Researcher: The target is a gamma-glutamylcyclotransferase AIG2-like domain-containing protein from Imperialibacter, possibly just one domain of it.

Target sequence: MKKSDLIFVYGTLMSGFEGPCAVFLRKNASLLGEASCSGYLYRVSWYPGLVLSPEALAFGELYKIKESSEVTFWATLDEYEGVDPMLLVGDEYIRQQIDVRMDSKMLTAWTYLFTGPKKGKPIAGGRFYPDKSAL

Starting minibinder, 82 residues: MKRITFTPQAKRDIAAEMGRKYGVSETASNVTMDAAVDANRDGRSVEFQVNMALGEFLHRRYTPEEIDEVTADFVRLVEAAQ

Computed backbone of the complex, before any changes:
Amino acid sequence: MKKSDLIFVYGTLMSGFEGPCAVFLRKNASLLGEASCSGYLYRVSWYPGLVLSPEALAFGELYKIKESSEVTFWATLDEYEGVDPMLLVGDEYIRQQIDVRMDSKMLTAWTYLFTGPKKGKPIAGGRFYPDKSAL
Amino acid sequence: MKRITFTPQAKRDIAAEMGRKYGVSETASNVTMDAAVDANRDGRSVEFQVNMALGEFLHRRYTPEEIDEVTADFVRLVEAAQ
């Protein structure tokens, strides 16, 4: 099969977040565990953006999408991320398959890659946290 | 304490009204109604959770003040459907 049923999330959709769309994700996908990919995380606004690079690691979570939910899952997340569901492109993000590492395995997963202007330094340590003022 | 629930027709009617008045998608309306149900079940503020849900989908198109107005209207529709 050429299209993955996995999604890698590294920002406000992770399990530590309580926003309604993060809740939606947890109802419609199963958390597999922590994962990483080769890239940087940048602060876009109250949410981060992933930019691929061999120079750094970005950490997040890998989810397996429930088959019964697949159409609604992508419609919801693409809208949340501002991505056109036909073109997989939006003003700030594109949706694309990438290689992620979970434990000792390399897996292919969908993710949202940031395509806007990079502002400031990458997030140190490649991890985005729910309450950055408390960290 | 009364639980918030929706019939399939009520969901469709609320989504249609929100789409007509504010351009809120059916998908966004459904996530928002689920947020209301969950908040009510868990003893959390329904209005706050509806506002958060609408904000997640509308923040690129509406100001926070406009989202507050959409929230008030959404909550009124939820209450009327009970």

How does the binder sit?

Modeller: All structures and binding effects here are computed predictions, not measurements. The binder's second and third helices surround target Pro20 with Val31, Ala35, Met52, Ala53 and Glu56. Binder Thr27 and Phe57 lie against the target helix bearing Thr76, and His59 meets target Trp46. Binder Ser25 hydrogen-bonds to target Glu79, while binder Asp38 and Arg60 form salt bridges with target Lys27 and Glu92.

Researcher: Is the Ala35 to Val variant predicted to be the better binder?

Modeller: No, it is predicted to be far worse. Ala35, in the second helix, rests against target Pro20, and with valine there is no reliable bound arrangement. The spot probably has room for a methyl group but not a branched side chain.

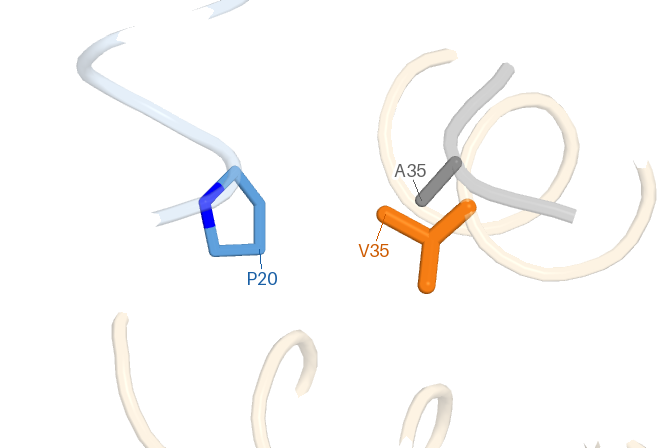
Ala35 to Val beside target Pro20, with the old side chain gray, the new one orange and target residues blue. In every panel, a dashed line is a polar contact in that particular model; a bond that most other predictions lack is treated as absent in the text.

Researcher: What's the binding outcome of Arg60 to Phe?

Modeller: A large predicted reduction, with no dependable placement on the target. From the third helix, Arg60 hydrogen-bonds to the backbone of target Tyr80 and pairs with Glu92. An uncharged aromatic ring can do neither, which likely explains the loss.

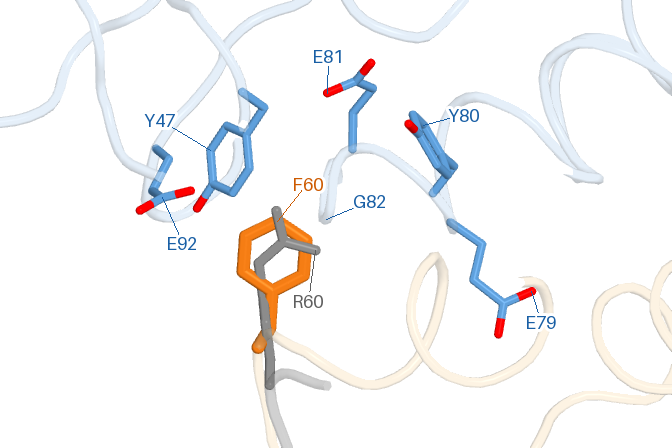
Arg60 to Phe, with target Tyr80, Glu81 and Glu92.

Researcher: Tell me what Asp38 to Leu does to affinity.

Modeller: It lowers predicted affinity. This second-helix position trades its salt bridge to target Lys27 for a glancing contact with Val23. Elsewhere, binder Arg60 gains contact with target Glu81, while Met52 comes off target Pro20. So little hydrophobic contact seems poor compensation for a charge pair.

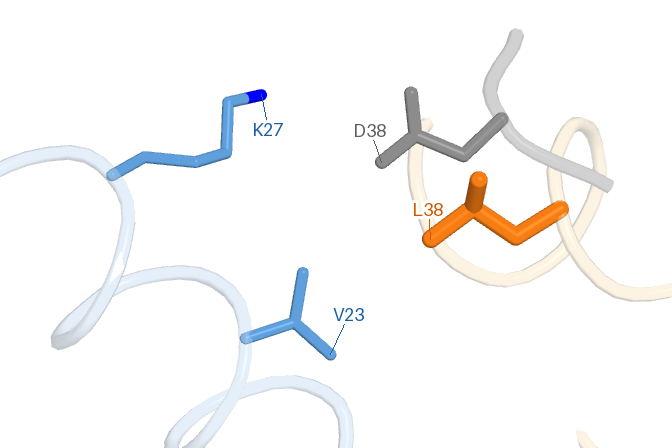
Asp38 to Leu, with target Val23 and Lys27.

Researcher: Would you expect Thr27 to Pro to loosen the binder's hold?

Modeller: No, it is expected to tighten it greatly, and this becomes the working design. Threonine lies against target Thr76, and proline keeps that contact while adding Ala75. Near the start of the second helix, where proline is well tolerated, its ring may steady the backbone while fitting those small target residues.

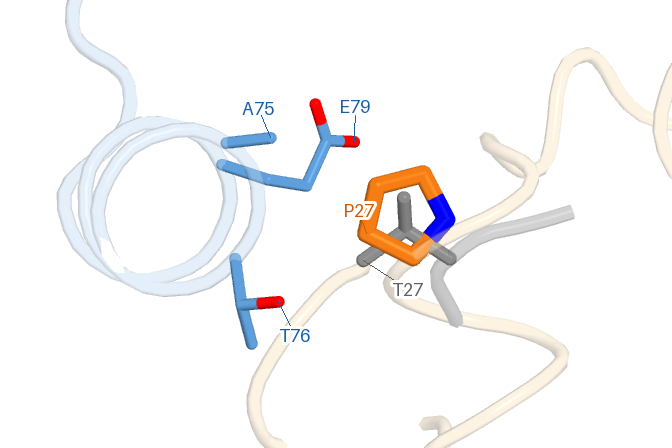
Thr27 to Pro, with target Ala75, Thr76 and Glu79.

Researcher: Is a variant with both Glu56 to Asn and Arg60 to Leu predicted to bind better?

Modeller: No, far worse, and the prediction finds no convincing complex. In the working design, Glu56 lies against target Gly19 and Tyr80 and hydrogen-bonds to the backbone of Cys21. Asparagine is shorter and neutral, and leucine cannot make Arg60's polar bonds. Either third-helix edit, or both, could be responsible.

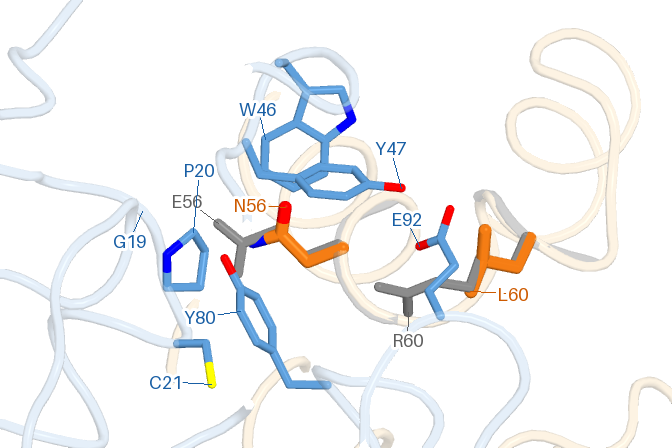
Glu56 to Asn and Arg60 to Leu, laid onto the working design's pose, with target Gly19, Cys21, Tyr80 and Glu92.

Researcher: What's the binding outcome of Asn40 to Gln?

Modeller: No meaningful predicted shift, so Asn40 stays. Neither amide makes lasting contact with the target from this second-helix position, so the extra length presumably matters little.

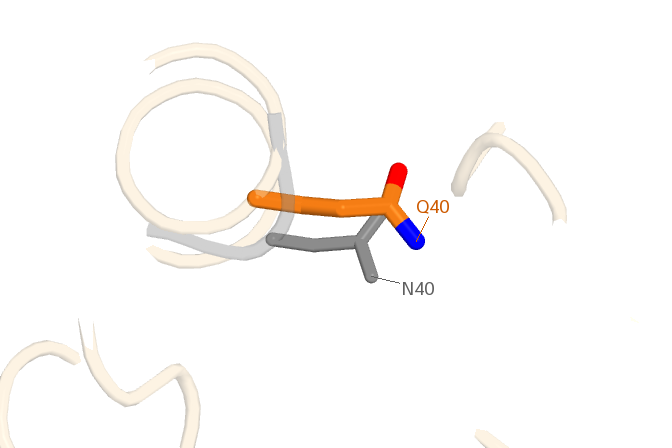
Asn40 to Gln, with no target residue close enough to be drawn.

Researcher: Tell me what Phe57 to Leu does to affinity.

Modeller: It sharply lowers predicted affinity, leaving the binder without a trustworthy pose. Phe57 extends from the third helix across target Thr76, Glu79 and Tyr80. Leucine is also hydrophobic, but probably cannot cover that patch as the broad, flat ring does.

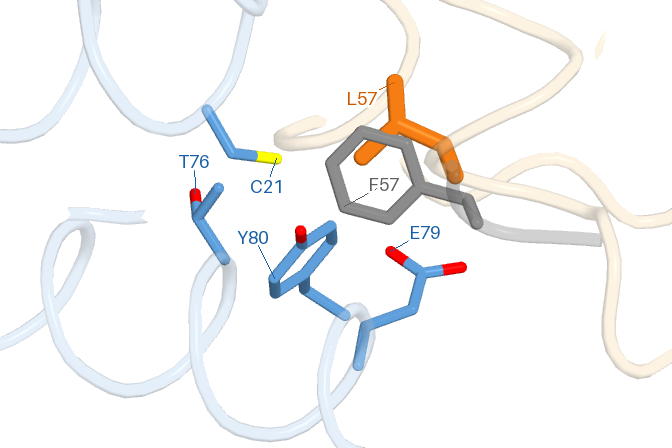
Phe57 to Leu, with target Cys21, Thr76, Glu79 and Tyr80.

Researcher: Would you expect Val31 to Thr to loosen the hold?

Modeller: Yes, it is expected to loosen it severely, and the docking becomes uncertain. Val31, in the second helix, nestles against target Pro20 and Phe24. Threonine has nearly the same shape, so the likely cost is putting a hydroxyl into a nonpolar contact.

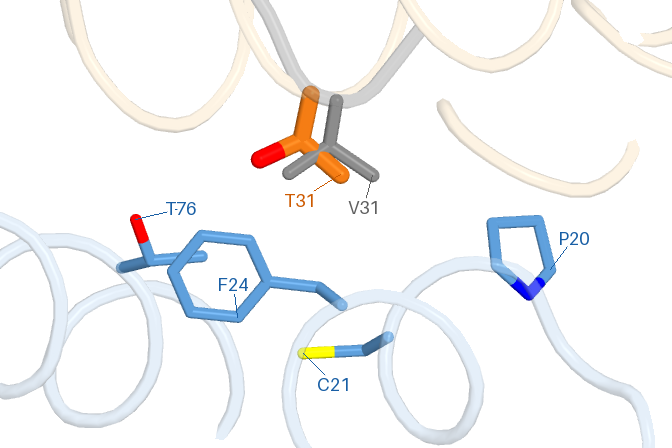
Val31 to Thr, with target Pro20 and Phe24.

Researcher: Is the Pro27 to His variant predicted to be the better binder?

Modeller: No, predicted much worse. Histidine still touches target Ala75 and Thr76, so the contacts don't explain the drop. Losing proline's backbone rigidity is one possibility.

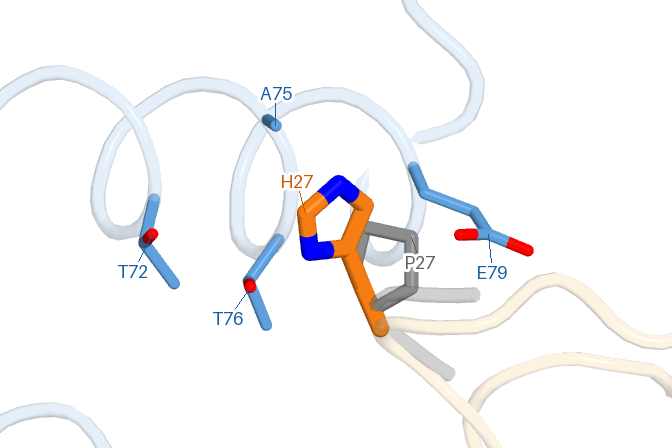
Pro27 to His, with target Ala75 and Thr76.

Researcher: What's the binding outcome of Met52 to Ile together with the binder's own Glu79 to Tyr?

Modeller: A predicted improvement, and both edits enter the working design. Isoleucine sits against target Pro20 from the third helix, as methionine does. Binder position 79, in the fourth helix, has no persistent target contact as either residue. A less flexible side chain at 52 might help, but the contacts show no clear cause and neither edit can be credited alone.

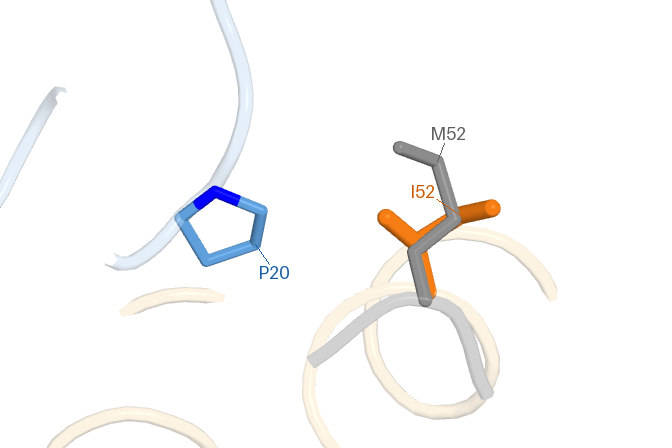
Met52 to Ile beside target Pro20.

Researcher: Tell me what Arg60 to Gly does to affinity.

Modeller: Predicted affinity falls steeply, and no credible binding mode remains. Glycine has no side chain to reach target Tyr80 or Glu92, and may also weaken the helix. Since bulky phenylalanine fares badly too, the missing polar bonds are the likelier common cause.

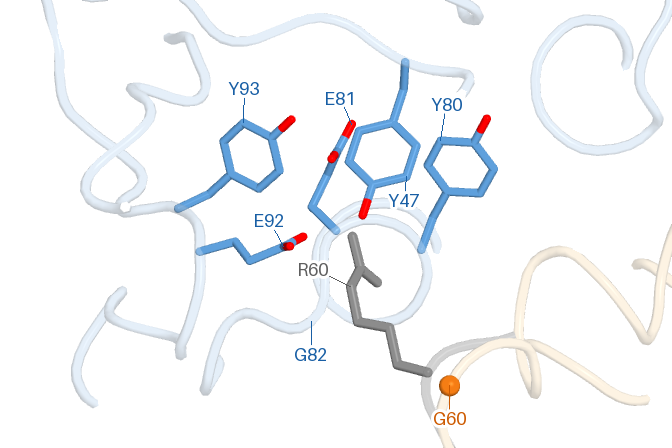
Arg60 to Gly, laid onto the working design's pose, with target Tyr80 and Glu92.

Researcher: Would you expect Glu56 to Tyr to loosen the hold?

Modeller: Yes, the modelled hold is far looser. Tyrosine keeps target Gly19 and Tyr80 and adds Pro20 and Trp46, but gives up the hydrogen bond to the Cys21 backbone. Binder Phe57 gains contact with target Cys21, while Ala35 and Ile52 both leave target Pro20. The ring seems to cost a polar anchor and disturb the surrounding fit.

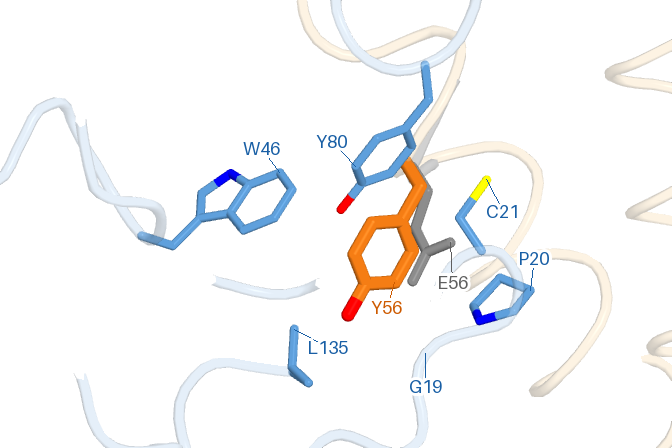
Glu56 to Tyr, with target Gly19, Pro20, Cys21, Trp46 and Tyr80.

Researcher: Is the Gln49 to Trp variant predicted to be the better binder?

Modeller: Yes, predicted better, and it is carried forward. Gln49, in the third helix, only grazes target Pro20, whereas tryptophan lies against both Pro20 and Glu18. Binder Arg44, in a loop, also gains a salt bridge to target Glu18. The broad indole plausibly covers surface that glutamine leaves open, and the new charge pair may contribute.

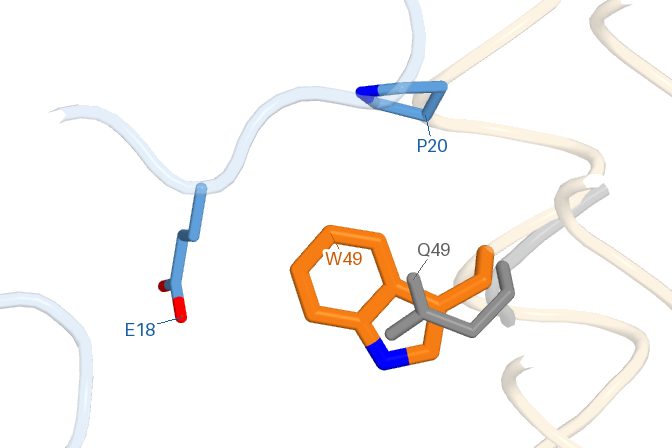
Gln49 to Trp, with target Glu18 and Pro20.

Researcher: What's the binding outcome of Glu56 to Asp?

Modeller: A predicted reduction. Aspartate keeps the charge and the contact with target Tyr80, but loses Gly19 and the hydrogen bond to Cys21. Being one carbon shorter, it apparently cannot reach that backbone. Tyrosine's lack of the same bond supports its importance.

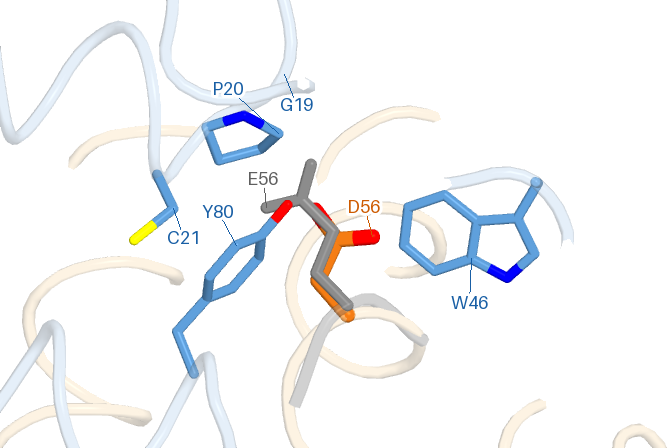
Glu56 to Asp, with target Gly19, Cys21 and Tyr80.

Researcher: Tell me what Pro27 to His does to affinity now that the working design has Ile52, Tyr79 and Trp49.

Modeller: It lowers predicted affinity here too, though less drastically. Histidine again meets target Ala75 and Thr76, but the binder's nearby loop residue Ser25 no longer rests against target Glu79. That fits the idea that proline helps position this stretch of backbone.

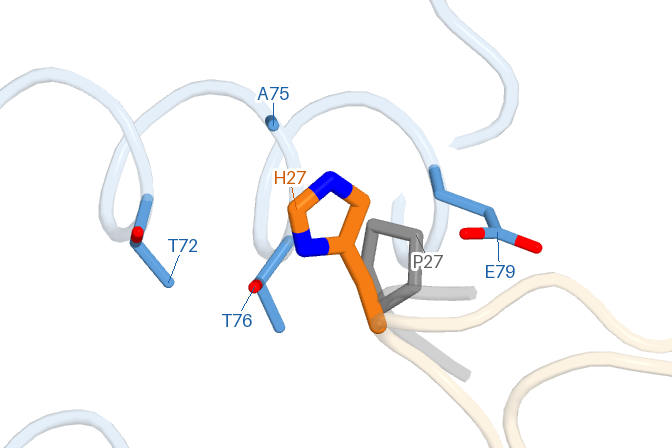
Pro27 to His, with target Ala75, Thr76 and Glu79.

Researcher: Would you expect Ala28 to Val, combined with Arg60 to Leu, to loosen the hold?

Modeller: Yes, it is expected to loosen. Ala28, in the second helix, has no regular target contact, while valine reaches target Glu79 and binder Ser25 loses its packing there. Leu60 only brushes target Tyr47 and Glu92, without arginine's hydrogen bond or salt bridge. The other Arg60 variants make that loss the natural suspect, but these two edits cannot be separated.

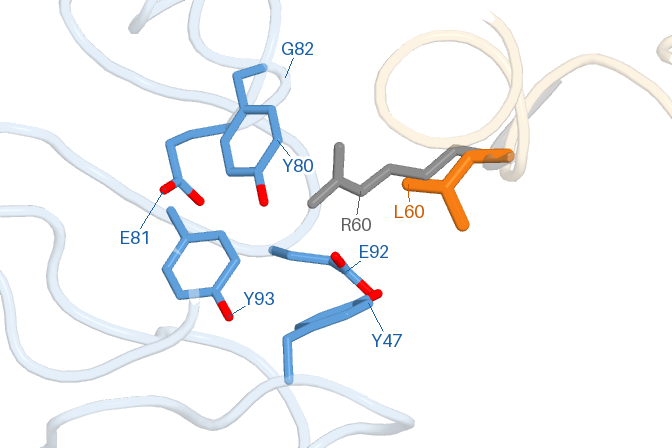
Arg60 to Leu, with target Tyr47, Tyr80 and Glu92.

Researcher: Which design comes out best overall?

Modeller: The one carrying Thr27 to Pro, Gln49 to Trp, Met52 to Ile and Glu79 to Tyr. It is predicted to bind far better than the starting design, with a confidently modelled interface.

Final sequence: MKRITFTPQAKRDIAAEMGRKYGVSEPASNVTMDAAVDANRDGRSVEFWVNIALGEFLHRRYTPEEIDEVTADFVRLVYAAQ

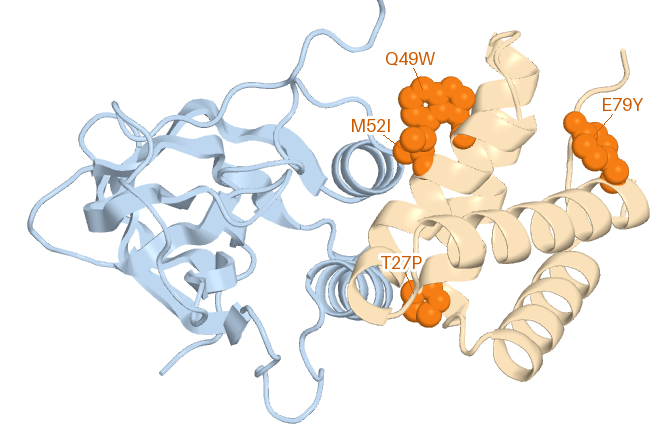
The whole final complex, with the target pale blue, the binder pale orange and side chains that differ from the start as orange spheres.

Researcher: What does this target want from a binder?

Modeller: The predictions favor a close nonpolar fit around target Pro20: a small alanine at binder position 35, a hydrophobic valine at 31 and a broad tryptophan at 49, with Ile52 and Ala53 alongside. Against the target's Ala75 to Tyr80 stretch, they favor proline at 27 and phenylalanine's ring at 57.

They also favor polar side chains with the right reach and charge: glutamate at 56 for the target's Cys21 backbone, arginine at 60 for its Tyr80 backbone and Glu92, and aspartate at 38 for its Lys27. Binder Ser25, Arg44 and His59 complete the interface, though no variant changes them.

The predictions argue against added bulk at 35, a hydroxyl at 31, histidine at 27, leucine at 57, a shorter acid at 56, and trading the charged anchors for hydrophobic residues or glycine, even where the replacement touches more of the target.